Researcher: The target is a putative addiction module antidote protein from Bdellovibrionales.

Target sequence: MAKGAEFKKYLSNKLLDPKFAAEYIVSAIEENDSDFLNQALGDVVKAHGIADLAEETGIARQAIYAMTSKKGNPTLQNINKILNAIGLEITIKAKKSAS

Starting nanobody, numbered sequentially along the chain: DVQLVESGGGLVQPGGSLRLSCAASGDLRGVISMGWYRQAPGKQRELVATILSGGSTSYADSVKGRFTISRDNAKNTVYLQMNSLRPEDTAVYYCNAFLRRSGGQPYAYWGQGTLVTVSS

Structure prediction before any mutation:
Amino acid sequence: MAKGAEFKKYLSNKLLDPKFAAEYIVSAIEENDSDFLNQALGDVVKAHGIADLAEETGIARQAIYAMTSKKGNPTLQNINKILNAIGLEITIKAKKSAS
Amino acid sequence: DVQLVESGGGLVQPGGSLRLSCAASGDLRGVISMGWYRQAPGKQRELVATILSGGSTSYADSVKGRFTISRDNAKNTVYLQMNSLRPEDTAVYYCNAFLRRSGGQPYAYWGQGTLVTVSS
Repeated sequence: MAKGAEFKKYLSNKLLDPKFAAEYIVSAIEENDSDFLNQALGDVVKAHGIADLAEETGIARQAIYAMTSKKGNPTLQNINKILNAIGLEITIKAKKSAS
Repeated sequence: DVQLVESGGGLVQPGGSLRLSCAASGDLRGVISMGWYRQAPGKQRELVATILSGGSTSYADSVKGRFTISRDNAKNTVYLQMNSLRPEDTAVYYCNAFLRRSGGQPYAYWGQGTLVTVSS
């Protein structure tokens, strides 16, 4: 049903919603696959505009592209700057139940 | 591939209730969200409710308090409980799944739709 350009519009619009963007990223974190997480972050930064995020965060455009590529290695500092710029923050909570 | 099959649509009086089901099958790895959209004749498709893989839900303002989305992971089925139905809820309801697989592009799958008619 939805394809190509229509799907990109739907995804971009949903990723502008901080609640959806947060769960989109959290779902990638839960996969324990850093390449996948980097790509999920990439989808979010593209939806918000890499040039605008570079200006807001002070991170060079090339660095944003590199850190969100499949094999990127983003620093925690840069991840936090980008997330704050899009209205998100990182929180930590203790695990409650373990096997 | 993923297949989504909706069921549970039908004719109901205003104030009545229906429960829609969406059974998902196929390769379900990487699901980020599942949800319901609806499309009334001559109108654009609109989001009704979403349930994220982490369990968080969201609703269109027009259905808050009346509709509830839920998921049964053992059955790979998402439900939409629709209460206090109104004539303006009349539409074809589509189930949707957003997936992002490791190594792939994000993608959406859609069901065939199930018709809900609310008529006095």

Modeller: Every structure and effect on binding discussed here is computed, and none is measured.

Researcher: What does S53Q do, in the nanobody's CDR2?

Modeller: Predicted affinity is essentially unchanged. The starting design has no reliable docked position, while the mutant places Gln53 against the target's Glu23. That contact brings no clear advantage, so the starting design remains the running best.

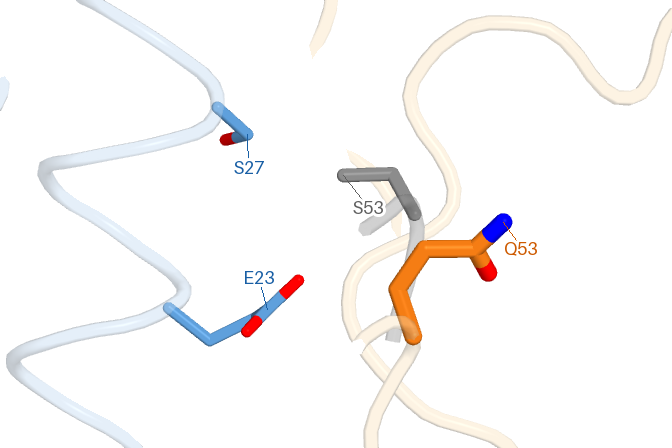
S53Q near target Glu23 and Ser27, with the old side chain in gray, the new one in orange and target residues in blue. Dashes in these pictures mark polar contacts in a single prediction; the text follows the consensus of the predictions, so the two can differ.

Researcher: What about L52K, next door?

Modeller: It ranks lower than the starting design. The swap trades a hydrophobic side chain for a long, positively charged one. Neither version docks convincingly, so contacts cannot explain the drop.

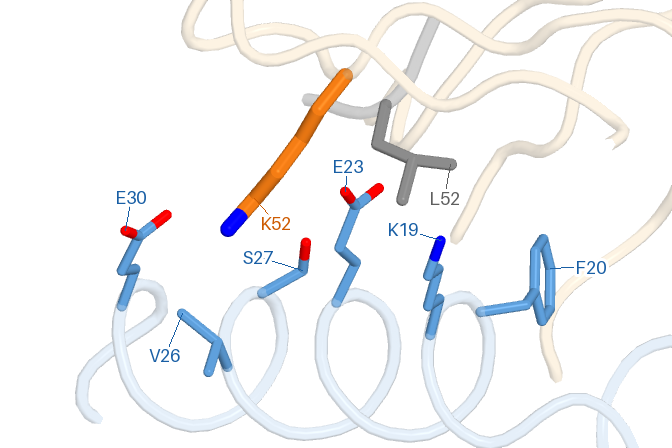
L52K with target Lys19, Phe20, Glu23 and neighbouring residues.

Researcher: And a lysine further along CDR2, S56K?

Modeller: Predicted affinity decreases. Replacing the small, neutral serine adds both bulk and charge, but with the binding position uncertain before and after, I cannot say which matters.

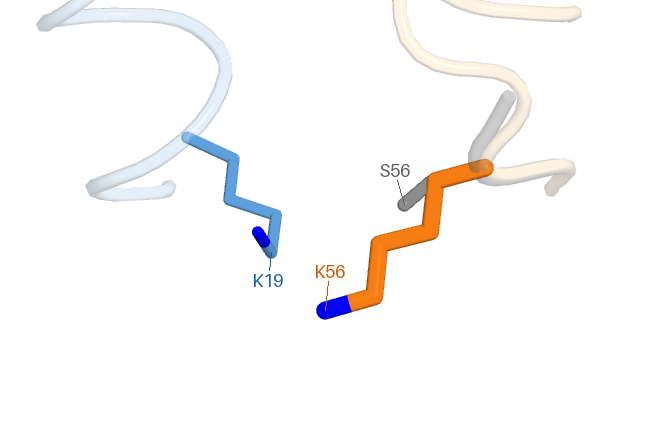
S56K near target Lys19, with the old binder laid onto the new pose.

Researcher: How does F98V fare in CDR3?

Modeller: It is predicted to destabilize the complex. Valine keeps the position hydrophobic but gives up the broad aromatic ring. Lost packing surface is a plausible cause, though neither design has a dependable pose to show it.

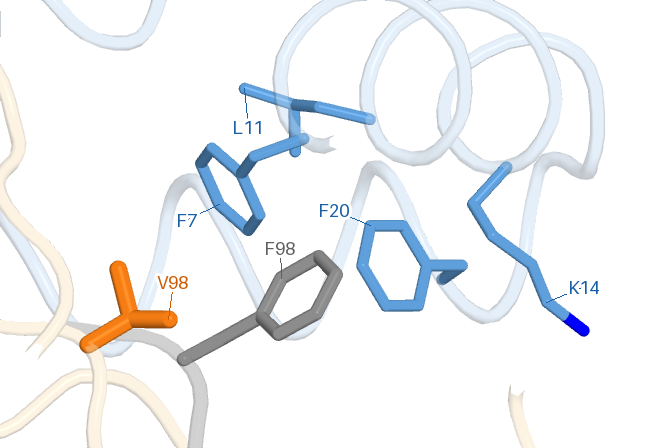
F98V with target Phe7, Leu11, Lys14 and Phe20.

Researcher: Suppose CDR3 gains a ring instead, with P106W?

Modeller: The mutant ranks about level with the starting design. Tryptophan offers far more surface than proline, yet the nanobody still finds no well-defined place on the target. The swap is not kept.

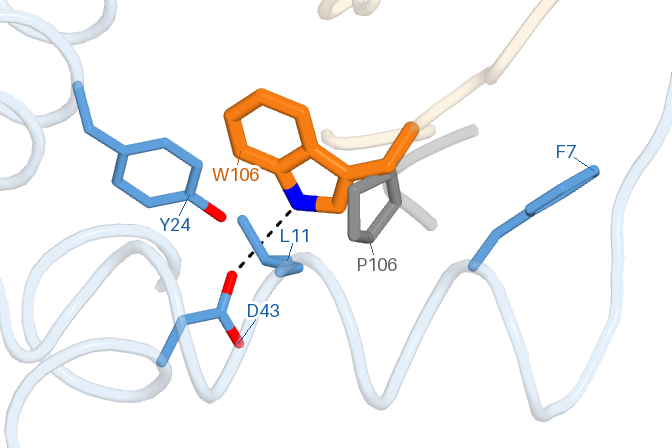
P106W with target Phe7, Leu11, Tyr24 and Asp43.

Researcher: Back in CDR2, what comes of L52V?

Modeller: Predicted affinity increases, and this becomes the running best. Where the leucine version has no settled pose, Val52 rests against Glu23 on a target helix. Valine is shorter and less flexible than either leucine or lysine, so I infer that a compact hydrophobic group lets this loop sit more snugly.

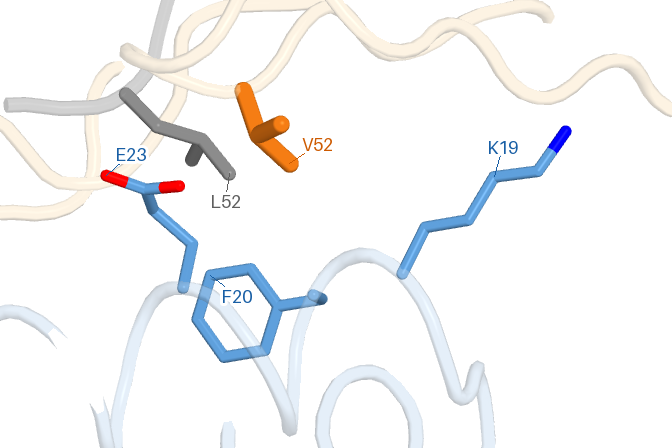
L52V with target Lys19, Phe20 and Glu23.

Researcher: With Val52 carried forward, what does Y109F do in CDR3?

Modeller: It leaves the predicted stability about where it is. Tyr109 only grazes the target's Met1, and phenylalanine makes no consistent contact. The hydroxyl appears to contribute little at this edge of the interface, and the running best stands.

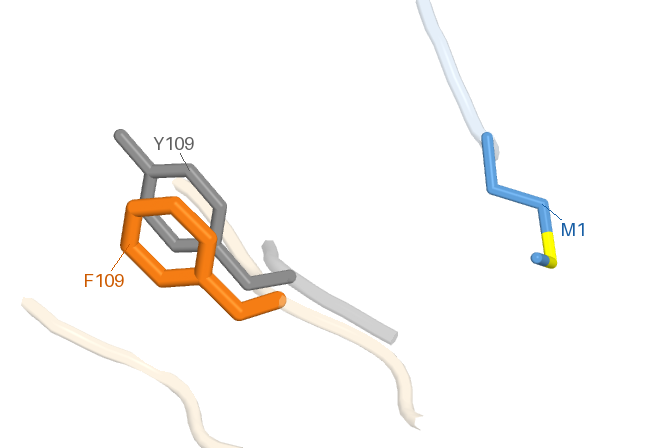
Y109F near target Met1.

Researcher: And S102L, in the same loop?

Modeller: There is no real change in rank. Ser102 hydrogen bonds to the target's Glu31, whereas leucine simply lies against that residue. The added packing may offset the lost bond, or neither may matter much. Serine stays.

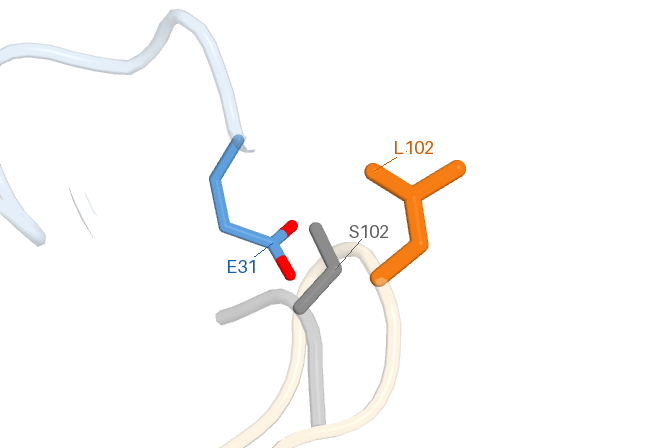
S102L beside target Glu31.

Researcher: Moving to CDR1, what is the effect of I32A?

Modeller: Predicted affinity decreases sharply. In the running best, Ile32 nestles against the target's Phe20, Glu23 and Tyr24, and with alanine the pose is no longer reliable. A lone methyl group probably cannot cover this largely aromatic patch, which suggests that isoleucine helps anchor the nanobody.

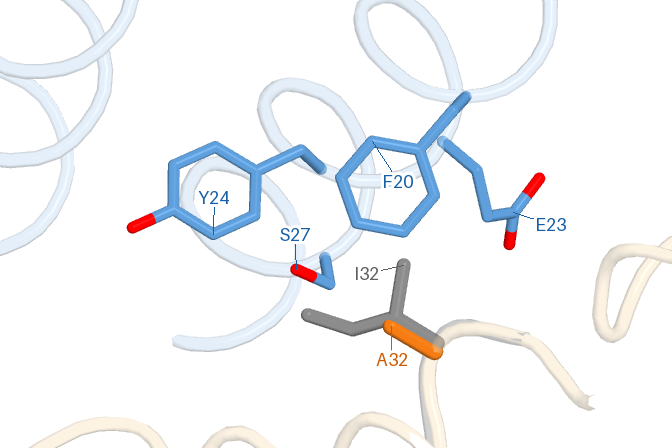
I32A with target Phe20, Glu23, Tyr24 and Ser27, the mutant laid onto the earlier design's pose.

Researcher: Then what about something larger there, I32F?

Modeller: That ranks lower than the running best, though less severely than alanine. Phe32 still meets the target's Phe20 and Tyr24, but exchanges Glu23 for Ser27. Elsewhere, the nanobody's Phe98 loses contact with target Tyr10. The ring may nudge the partners out of register, so shape seems to matter as well as hydrophobicity.

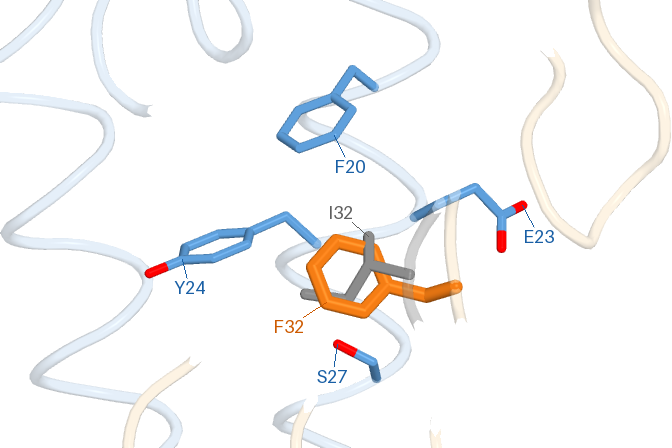
I32F with target Phe20, Glu23, Tyr24 and Ser27.

Researcher: How does the neighbouring position take S33L?

Modeller: The swap is predicted to destabilize the complex strongly. Ser33 sits against the target's Phe20, and the leucine mutant has no convincing docked position. Leucine would normally suit an aromatic partner, so my inference is that there is too little room for it.

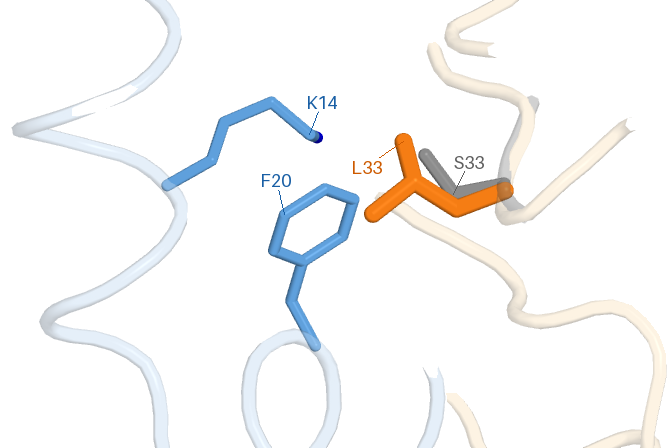
S33L with target Lys14 and Phe20, the mutant laid onto the earlier design's pose.

Researcher: What happens with T57V in CDR2?

Modeller: Predicted affinity holds roughly steady. The nanobody's residue 57 hydrogen bonds to target Lys19 through its own backbone, and does so with either side chain. Valine is close to threonine in shape, and losing the hydroxyl leaves that bond alone. The running best keeps threonine.

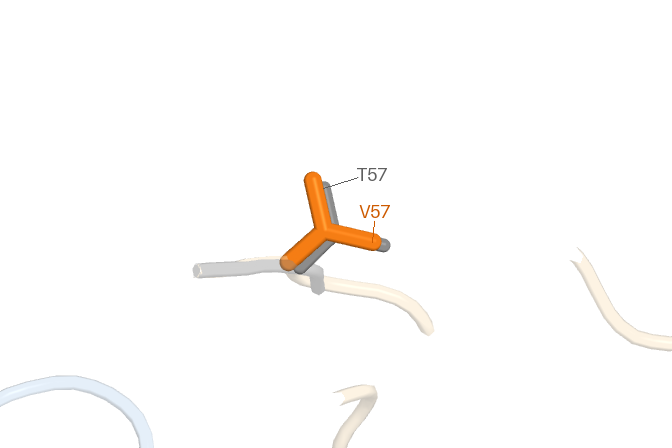
T57V, with no target residue close enough to be drawn.

Researcher: And N96Q, at the base of CDR3?

Modeller: It ranks lower. Asn96 lightly touches the target's Lys14, and the longer glutamine brushes Tyr10 as well. Meanwhile, the hydrogen bond from nanobody Thr50 to that lysine disappears. The extra methylene may disturb the arrangement around Lys14, trading a useful polar bond for a marginal contact.

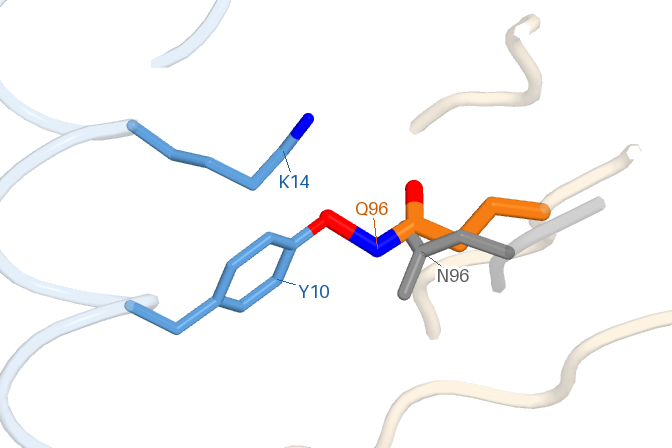
N96Q with target Tyr10 and Lys14.

Researcher: Returning to CDR1, what does S33V give?

Modeller: A large decrease in predicted affinity. As with leucine, serine's contact with target Phe20 gives way to an uncertain pose. Both replacements are bulkier and lack the hydroxyl, so crowding is a reasonable explanation, but a need for serine's polarity would fit too.

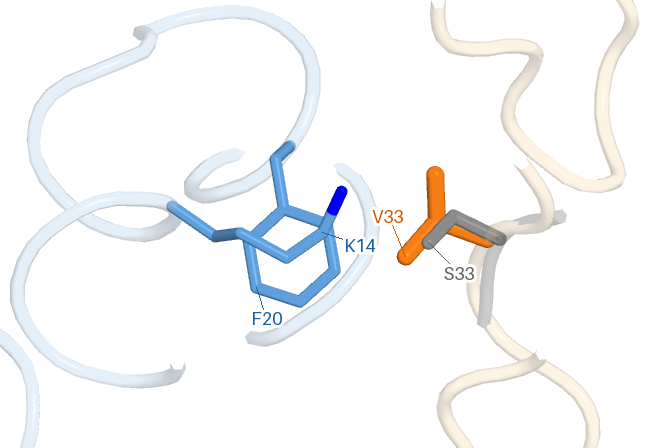
S33V with target Lys14 and Phe20, the mutant laid onto the earlier design's pose.

Researcher: What about a charge in that loop, I32K?

Modeller: It is predicted to destabilize the complex. Lys32 lies against the target's Ser27, giving up isoleucine's contacts with Phe20, Glu23 and Tyr24, and it forms no salt bridge to that glutamate. Target Lys14 also switches its hydrogen bond from nanobody Thr50 to Ser33. Taken with alanine and phenylalanine, this points to a site suited to a medium-sized, branched hydrophobic residue.

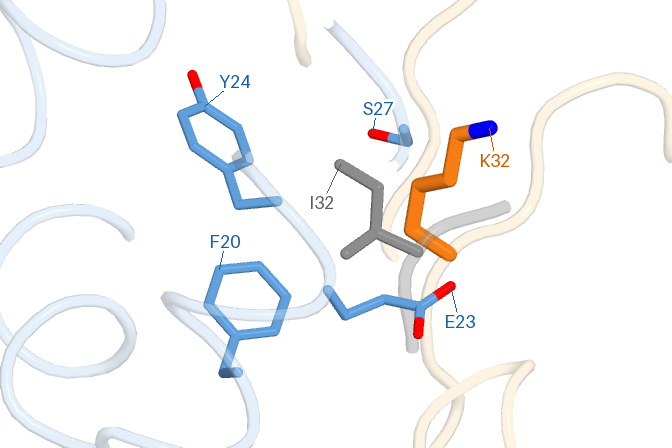
I32K with target Phe20, Glu23, Tyr24 and Ser27.

Researcher: How does G54P turn out in CDR2?

Modeller: The mutant ranks lower. Gly54 makes only a glancing contact with the target's Glu23, yet with proline the docking becomes unreliable. Glycine can adopt backbone angles that proline cannot, so the cost probably comes from reshaping the loop that carries Val52.

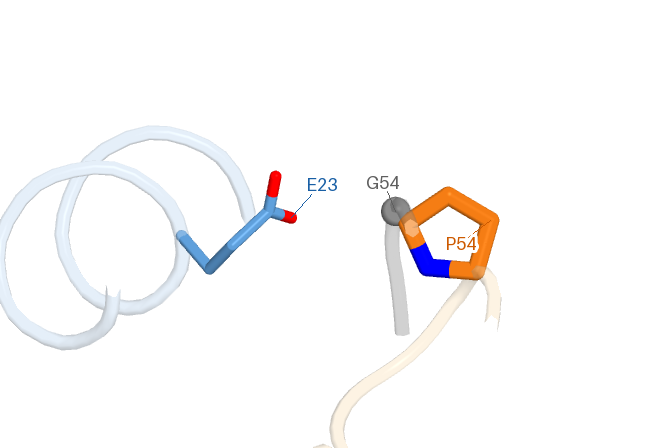
G54P near target Glu23.

Researcher: What does Y107F do in CDR3?

Modeller: It is predicted to stabilize the complex and becomes the running best. Tyr107 skims the target's Phe7, and phenylalanine lightly touches both Phe7 and Met1. Nanobody Ile32 also gains contact with target Ser27. Dropping the hydroxyl may suit these nonpolar neighbours, but such faint contacts explain the gain only partly.

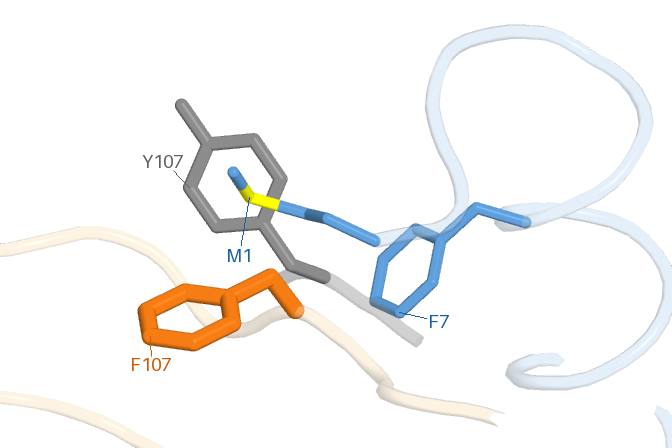
Y107F with target Met1 and Phe7.

Researcher: With Val52 and Phe107 in place, what about P106V?

Modeller: Predicted affinity increases, so this swap is kept too. Valine lies against the target's Phe7 and Tyr24, just as proline does, and the differences appear elsewhere. Nanobody Arg100 gains a hydrogen bond to the backbone of target Tyr24. In exchange, nanobody Ile32 loses contact with target Ser27, and nanobody Gln105 loses its hydrogen bond to target Gln39.

Removing proline's constraint may let CDR3 settle differently while a compact side chain preserves the packing. Tryptophan removes that constraint too without a gain, but it is much bulkier and is assessed on the starting design, so the comparison is loose.

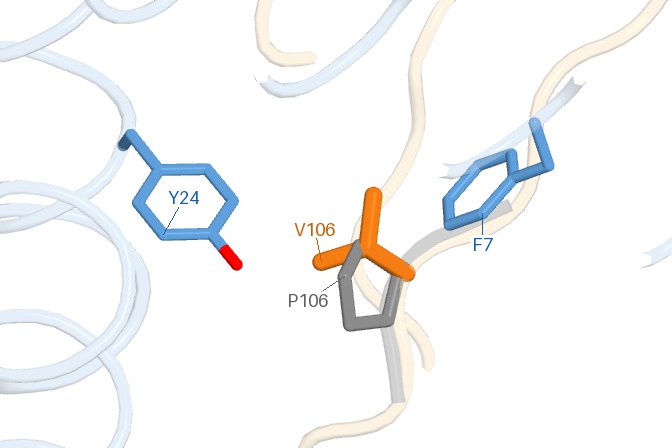
P106V with target Phe7 and Tyr24.

Researcher: Which design comes out best overall?

Modeller: The one carrying L52V+P106V+Y107F. It ranks far higher than the starting design, although its modelled interface is only moderately certain.

Final sequence: DVQLVESGGGLVQPGGSLRLSCAASGDLRGVISMGWYRQAPGKQRELVATIVSGGSTSYADSVKGRFTISRDNAKNTVYLQMNSLRPEDTAVYYCNAFLRRSGGQVFAYWGQGTLVTVSS

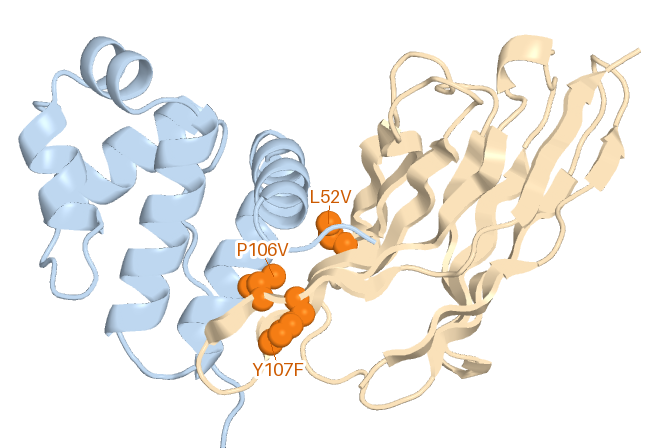
The whole final complex, with the target in pale blue, the binder in pale orange and side chains that differ from the start as orange spheres.

Researcher: So what does this target want from a binder?

Modeller: The predictions favor well-fitted hydrophobic cover for the aromatic residues on its helices. Nanobody Phe98 spans target Phe7, Tyr10, Leu11, Lys14 and Phe20, while nanobody Ile32 covers target Phe20, Glu23 and Tyr24. Compact valines suit binder position 52, against target Lys19, Phe20 and Glu23, and position 106, against target Phe7 and Tyr24. Binder position 33 does best as the small, polar serine, and position 107 prefers phenylalanine to tyrosine. The framework contributes too, with its Tyr37 and Trp110 resting on target Tyr10.

Hydrogen bonds surround this core. Going from nanobody to target, Thr50 bonds to Lys14, Ser53 to Glu23, the backbone of Thr57 to Lys19, Ser58 to Asp17, and Arg100 to Ser27 and the backbone of Tyr24. Most of these are seen in the model without being tested individually.

On the binder, the predictions argue most strongly against shrinking Ile32 or putting a larger hydrophobic residue in place of Ser33. They also disfavor phenylalanine at 32, lysine at 32, 52 or 56, proline at 54, a longer amide at 96 and loss of the ring at 98. Positions 53, 57, 102 and 109 tolerate the swaps tried, with no clear predicted gain.